User: The target is a phasin domain-containing protein from Amorphus.

Target sequence: MTLGFDDIQKMNQQNLDHAMKSLGTASEGFQAIATELADYSKKSFEDGTAALDQVMNAPSAEKAFEAQATYMKSAYEGMVAEMTKLGELYAGMARDMQKTAQAAVKMPGA

Starting minibinder: LRETIRQYLRSAREFQEAAEAVEEAEEAIARRQRRLEEEEDDDDDEEEVEELFEDLLQLPEKLSELPSNNMSLFSLRMELFQELYDEIQ

Predicted starting complex, target first:
Amino acid sequence: MTLGFDDIQKMNQQNLDHAMKSLGTASEGFQAIATELADYSKKSFEDGTAALDQVMNAPSAEKAFEAQATYMKSAYEGMVAEMTKLGELYAGMARDMQKTAQAAVKMPGA
Amino acid sequence: LRETIRQYLRSAREFQEAAEAVEEAEEAIARRQRRLEEEEDDDDDEEEVEELFEDLLQLPEKLSELPSNNMSLFSLRMELFQELYDEIQ
Repeated sequence: MTLGFDDIQKMNQQNLDHAMKSLGTASEGFQAIATELADYSKKSFEDGTAALDQVMNAPSAEKAFEAQATYMKSAYEGMVAEMTKLGELYAGMARDMQKTAQAAVKMPGA
Repeated sequence: LRETIRQYLRSAREFQEAAEAVEEAEEAIARRQRRLEEEEDDDDDEEEVEELFEDLLQLPEKLSELPSNNMSLFSLRMELFQELYDEIQ
């Protein structure tokens, strides 16, 4: 097997194609995490603002305490769920990036 | 109470502005990705990939403002709850 100029050109093109696929995989994973964090942040803001309105406009101290307690429980549960989602998204991105990198290393002729 | 509400409204405005900036950055990235997928001329793809990479690197800075502002807003809500609690008692 003798390497010529055409063979070097083809190997260089294959390396560029794999670099682009790796960038695409990382971009998709990162964007999924960014979108989830942004969505959670917006929902957290909206829920907190609504809870504040409920507490400030409660017809009695008892209703104010109930609204505050309900919000705190929901906020805690939401934070735990978000950490779980982010962990799953990060693990998924890491697996996808590892598969892409392993495919590039195992390419014939590289 | 009144000062804490003022701080909350200011921080809420800052959060909304930061959220808009993140949405605009995400939309810009999505538009560039669509251009790369729809273009059949591969000669310019390297430049478009570099620009996409630069956009992706700037997103974390904009995105990081959302959690930071959320923590500030959460702290202010807790302070407001305590102040309201003390006044009701």

Advisor: Every structure and effect discussed here is a computed prediction, with no binding measurements behind it.

User: What happens with F to N at position 81 and Y to R at position 85, in the binder's second helix?

Advisor: Predicted affinity falls sharply. In the starting design, F81 rests against the target's L52, V55 and Q68, and Y85 against its F65. The mutant has no reliable pose. Replacing two aromatic rings with polar groups probably leaves this largely hydrophobic patch poorly covered, though their separate effects are unclear.

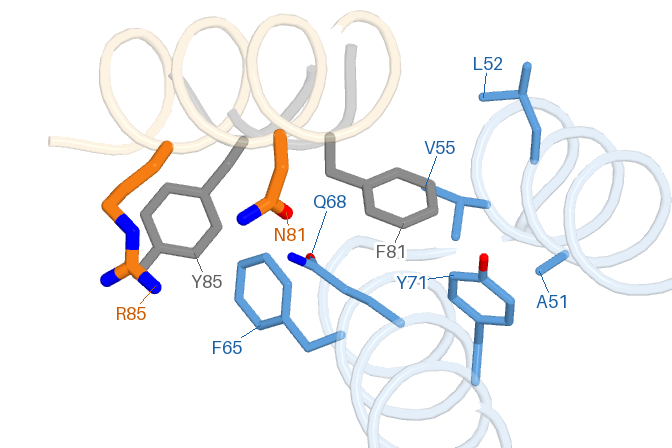
F to N at position 81 and Y to R at position 85, overlaid on the earlier pose near L52, V55, F65 and Q68, with old side chains gray, new ones orange and target residues blue. The close-ups each come from a single predicted structure, whose polar contacts are dashed; the text follows the consensus of the predictions, so the two can differ.

User: And I to V at position 88, at the end of that helix?

Advisor: The modelled interaction is essentially unchanged. I88 touches the target's A61, while the shorter valine has no consistent partner, so that contact seems to matter little. The starting design remains the running best.

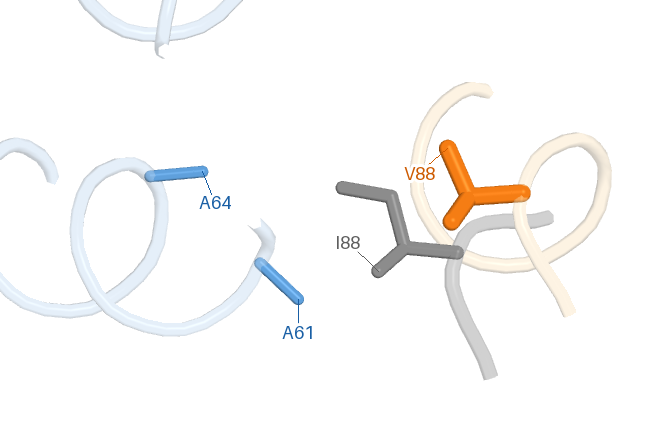
I to V at position 88, with the target's A61 and A64.

User: In the first helix, what about Y to F at position 8 with E to K at position 23?

Advisor: The modelled interaction gets much weaker, and the binder cannot be placed with confidence. Y8 hydrogen-bonds to the target's T49 and leans on L52, while E23 forms a salt bridge with the target's K42. Phenylalanine lacks the hydroxyl, and lysine would put like charges together. Either could contribute.

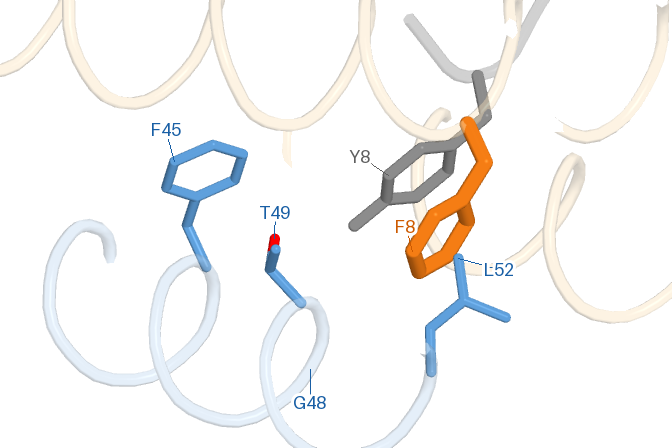
Y to F at position 8, overlaid on the earlier pose beside the target's T49 and L52.

User: How does L to Q at position 56 fare with F to M at position 74?

Advisor: Predicted affinity drops steeply, leaving the pose uncertain. These second-helix residues lie against the target's S27 and M72, respectively. One substitution adds polarity and the other trades a rigid ring for a flexible chain, so both may disturb the packing.

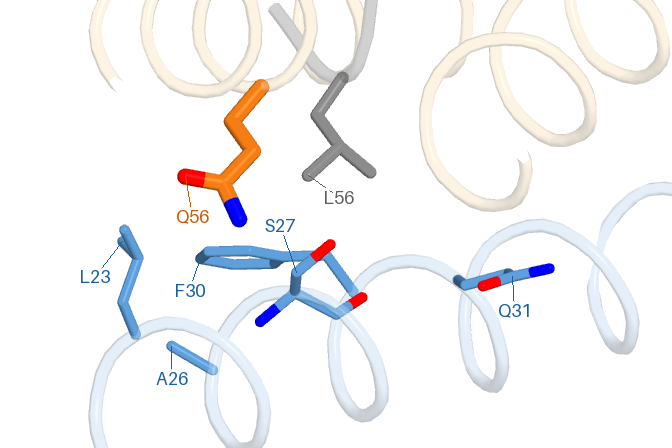
L to Q at position 56, with the target's L23, S27 and F30.

User: What does E to I at position 26 do?

Advisor: The modelled interaction gets stronger, making this mutant the running best. In the first helix, E26 hydrogen-bonds to the side chain and backbone of the target's T35; isoleucine instead nestles against A34. The binder's Q33 also gains a hydrogen bond to the target's E28, and its L56 reaches F30. Nonpolar packing apparently suits this spot better than a charge that is costly to pull out of water.

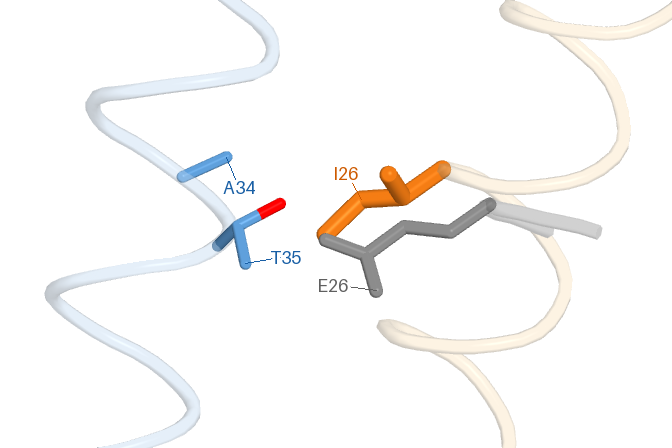
E to I at position 26, with the target's A34 and T35.

User: Suppose that design takes A to T at position 30, D to S at position 41 and L to F at position 80?

Advisor: Predicted affinity falls a long way, and no dependable pose emerges. In the running best, A30 grazes the target's Q31, D41 sits in the loop without a regular partner, and L80 meets the target's L52. Larger side chains at 30 or 80 might crowd the interface, but the cause is unresolved.

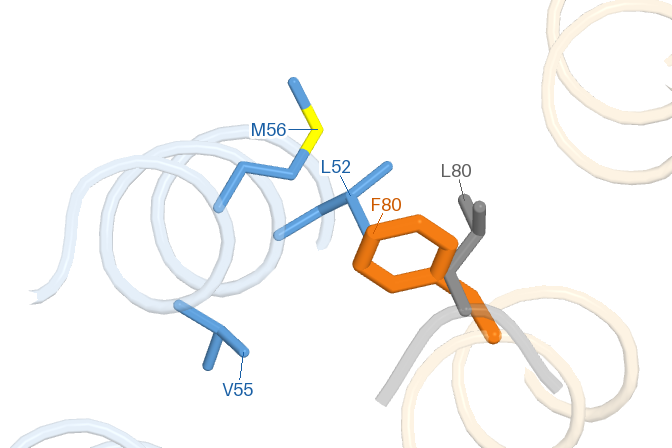
L to F at position 80, with the target's L52, V55 and M56.

User: What about F to N at position 81 alone?

Advisor: The modelled interaction weakens greatly. The ring that covers the target's L52, V55 and Q68 is gone, and the binder's placement becomes uncertain. This substitution is enough by itself, suggesting that F81 is a hydrophobic anchor that a small amide cannot replace.

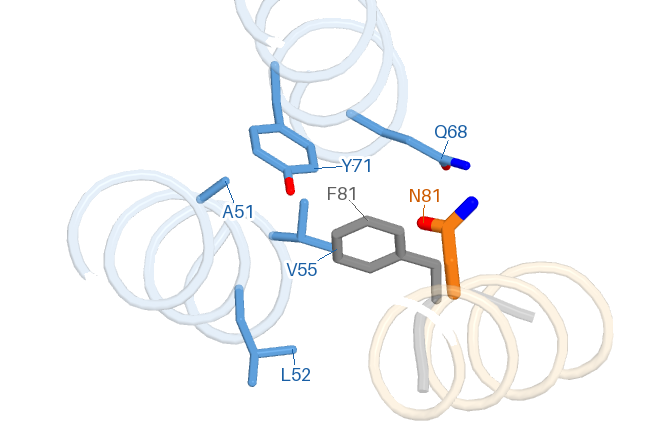
F to N at position 81, overlaid on the earlier pose near the target's L52, V55 and Q68.

User: And Y to E at position 8 with F to L at position 15?

Advisor: There is a large fall in predicted affinity, with no trustworthy pose. Glutamate would bring a charge beside the target's L52, and leucine offers less surface than F15, which spans the target's S41, K42 and F45. The pairing hides how much each matters.

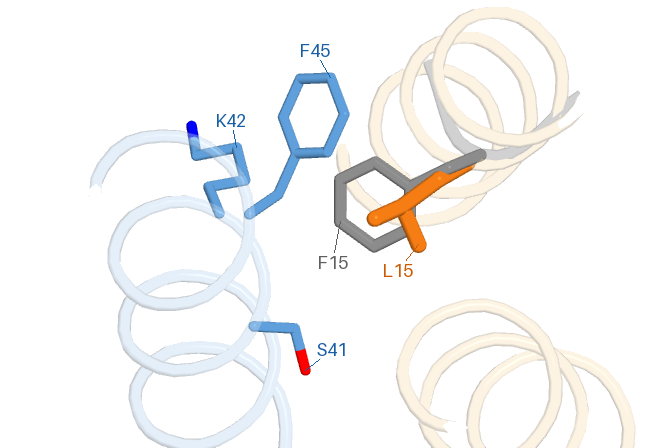
F to L at position 15, overlaid on the earlier pose by the target's S41, K42 and F45.

User: How about A to V at position 19 and L to M at position 63, one in each helix?

Advisor: Predicted affinity rises, and both substitutions enter the running best. A19 only brushes the target's K42, whereas valine sits against it. M63 keeps leucine's contacts with the target's A34 and L37 and extends to I33. Other contacts rearrange, including loss of the hydrogen bond from the binder's Y8 to T49. Fuller nonpolar packing plausibly explains the gain, though neither substitution can be credited alone.

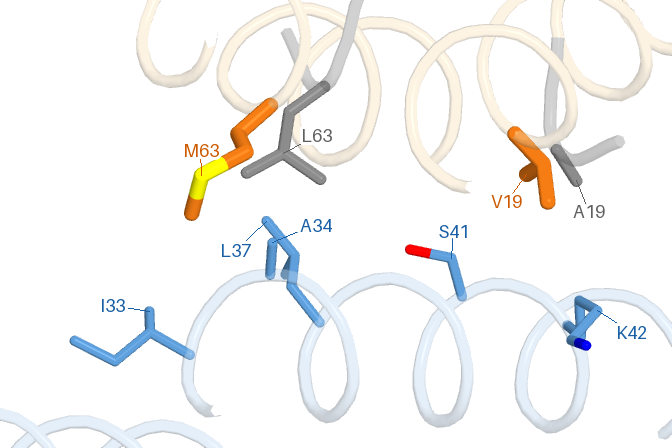
L to M at position 63 and A to V at position 19, with the target's I33, A34, L37 and K42.

User: What follows from R to Q at position 77, in the second helix?

Advisor: The modelled interaction gets weaker. R77 lies along the target's G48 and Y71 and hydrogen-bonds to Y71. Glutamine still touches Y71 and bonds to Q68 and the G48 backbone. However, the binder's F74 and M78 lose Y71, and its L73 loses F45. Arginine may support surrounding packing that the new bonds, and new contacts from the first helix, cannot make up for.

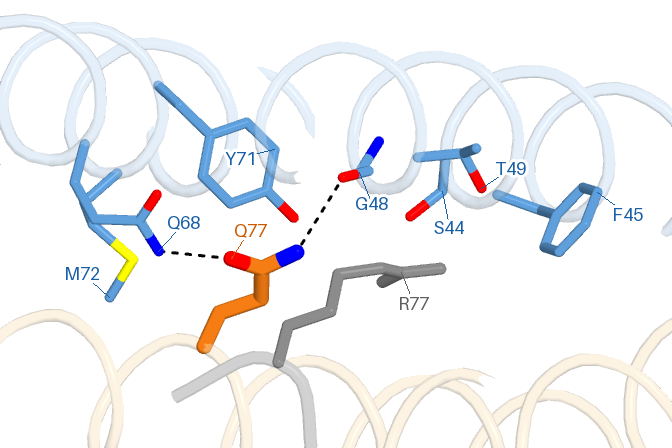
R to Q at position 77, with the target's G48, Q68 and Y71.

User: And L to Y at position 66?

Advisor: Predicted affinity drops sharply. L66, in the second helix, fits against the target's L37 and A38. With tyrosine there is no convincing pose, so crowding by the larger, hydroxyl-bearing ring is only a likely explanation.

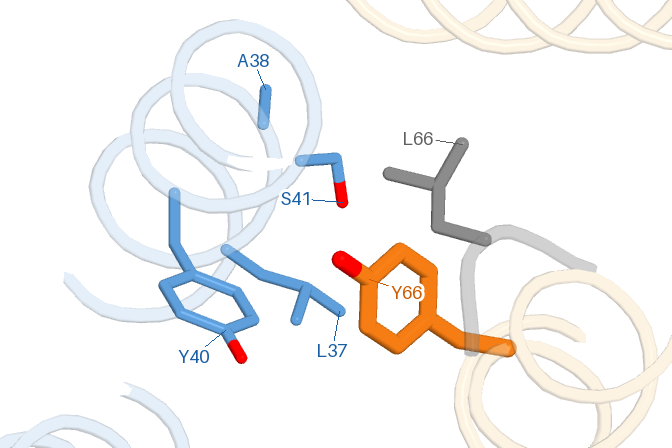
L to Y at position 66, overlaid on the earlier pose near the target's L37 and A38.

User: What if the first helix takes Y to T at position 8, E to L at position 23 and L to Q at position 36?

Advisor: The modelled interaction becomes far weaker, and the pose is unreliable. The mutant removes the ring resting on the target's L52, the charge paired with K42, and a leucine that skims M20. The first two look more costly, but that is an inference.

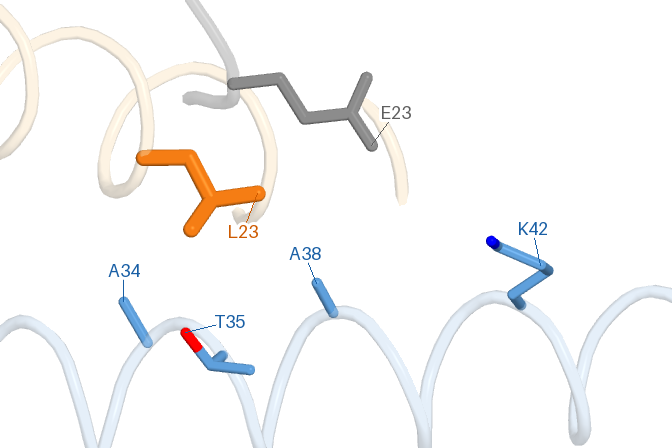
E to L at position 23, with the target's A38 and K42.

User: How does R to Q at position 77 combine with Y to R at position 85?

Advisor: Predicted affinity falls heavily, and the binder has no well-defined placement. R77 contacts the target's G48 and Y71, and Y85 its F65. Since glutamine at 77 alone costs less on this same design, swapping the ring at 85 for a charge probably adds to the loss.

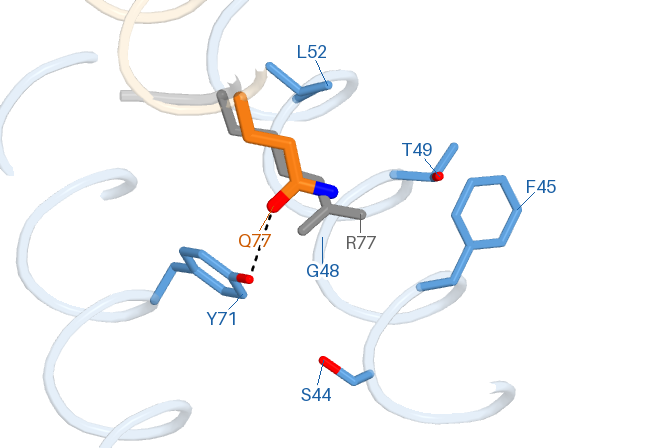
R to Q at position 77, with the target's G48 and Y71.

User: What about F to N at position 15, F to A at position 53 and N to D at position 70?

Advisor: The modelled interaction strengthens, and the running best takes all three. N15 only grazes the target's S41 and F45, where phenylalanine sits firmly. A53 settles against the target's L23, which F53 hardly reaches. D70 touches and hydrogen-bonds to the target's S41, replacing asparagine's bond to S44. The binder's Y8 regains its bond to T49, and its V22 meets A34. Less bulk may let the helices seat better, although the individual contributions are unknown.

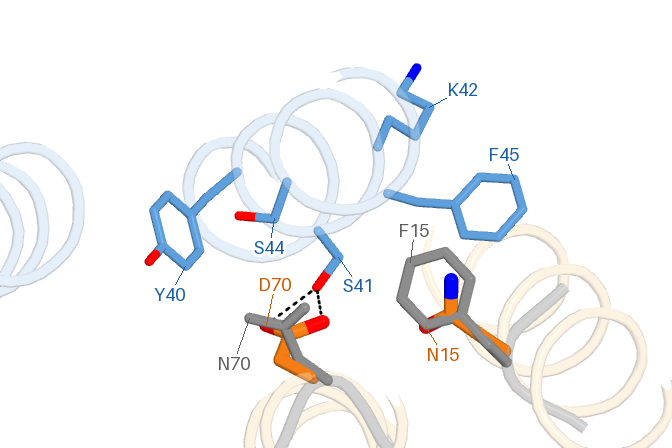
N to D at position 70 and F to N at position 15, with the target's S41, S44 and F45.

User: On that design, what do I to V at position 29 and R to Q at position 77 do?

Advisor: Predicted affinity falls. V29 preserves isoleucine's contact with the target's Q31. Q77 again bonds to the target's Q68 and G48 backbone, while the binder's F74 and M78 lose Y71 and its Y8 loses the T49 bond. The resemblance to glutamine alone points toward position 77, without clearing the valine.

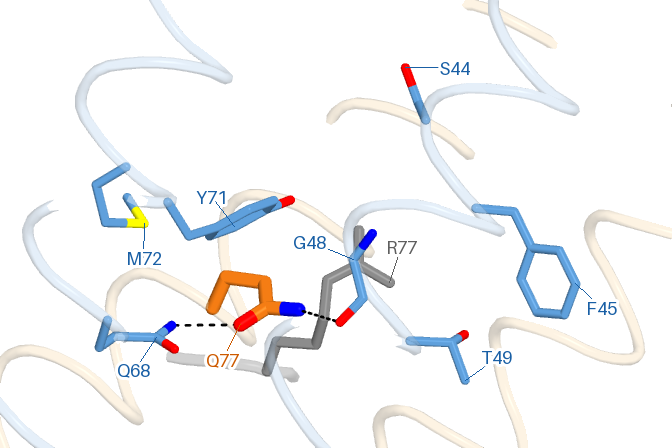
R to Q at position 77, with the target's G48, T49, Q68 and Y71.

User: And A to Y at position 53, L to V at position 59 and M to F at position 78?

Advisor: The modelled interaction gets much weaker. Y53 still touches the target's L23, but the binder's L56 no longer does. V59 scarcely reaches the target's F30 and A34, which leucine covers, and F78 keeps M72 but loses methionine's contact with Y71. Despite some new contacts elsewhere, the second helix seems to fit less well at several points.

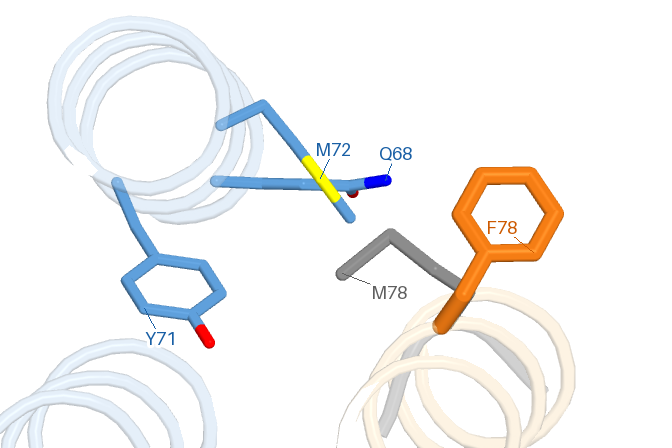
M to F at position 78, with the target's Y71 and M72.

User: What happens with L to V at position 80 and F to N at position 81?

Advisor: Predicted affinity falls steeply. The pose shifts, and V80 loses leucine's hold on the target's L52. N81 touches the target's F65 and hydrogen-bonds to Q68, giving up the ring's packing across L52, V55, Q68 and Y71. The binder's Y8 also leaves L52 and T49. This fits the idea that a polar bond cannot replace the hydrophobic anchor.

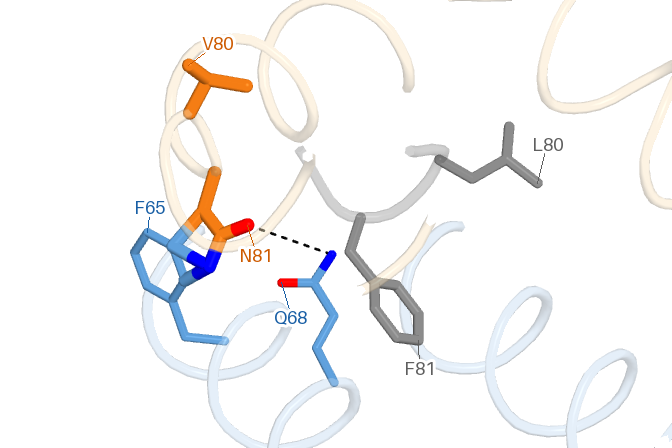
F to N at position 81 and L to V at position 80, with the old binder overlaid on the new pose near the target's F65 and Q68.

User: And E to D at position 20 with R to Q at position 77?

Advisor: The modelled interaction weakens considerably. Neither acid at 20 has a lasting target contact. Q77 hydrogen-bonds to the target's Y71 and G48 backbone, yet the binder's F74 and M78 again lose Y71, so keeping the Y71 bond appears insufficient. Aspartate may destabilize the first helix, but the contacts do not explain the size of the drop.

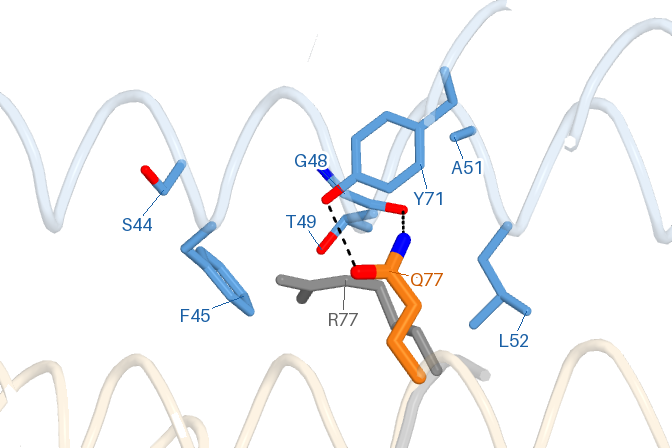
R to Q at position 77, with the target's G48 and Y71.

User: Which design comes out best, and what does this target want?

Advisor: The best carries V19, I26, M63, N15, A53 and D70, and its predicted affinity is far above that of the start, with a confidently modelled interface.

Its sequence is: LRETIRQYLRSARENQEAVEAVEEAIEAIARRQRRLEEEEDDDDDEEEVEELAEDLLQLPEKMSELPSNDMSLFSLRMELFQELYDEIQ

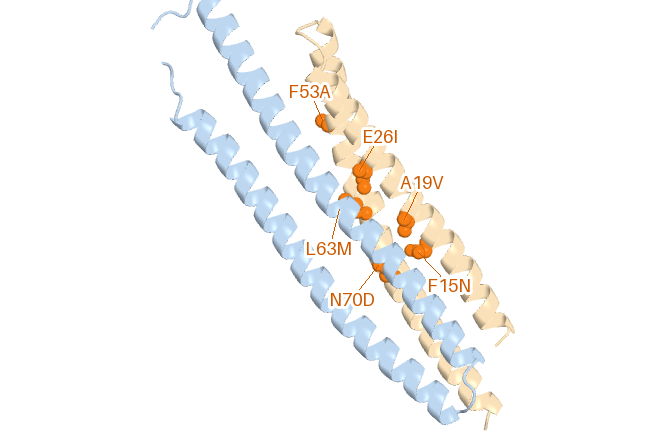
The final complex, with the target pale blue, the binder pale orange and side chains that differ from the start as orange spheres.

The predictions favor two helices presenting a long, mostly nonpolar face. Single substitutions give the clearest guidance: an aromatic ring at binder position 81 against the target's L52, V55, Q68 and Y71, leucine at 66 against L37 and A38, isoleucine at 26 by A34 and T35, and arginine at 77 beside G48 and Y71. Position 88 tolerates a smaller side chain.

Combined substitutions give less certain support for V19 against the target's K42, M63 across I33, A34 and L37, and the grouping of N15, a small A53 by L23 and D70 bonding to S41. They also favor keeping the binder's Y8 by T49 and L52, the E23 salt bridge to K42, Y85 near F65 and Q68, and the leucines at 56, 59 and 80.

The predictions argue against asparagine at 81, tyrosine at 66 and glutamine at 77, and more broadly against trading well-fitted nonpolar packing for extra hydrogen bonds.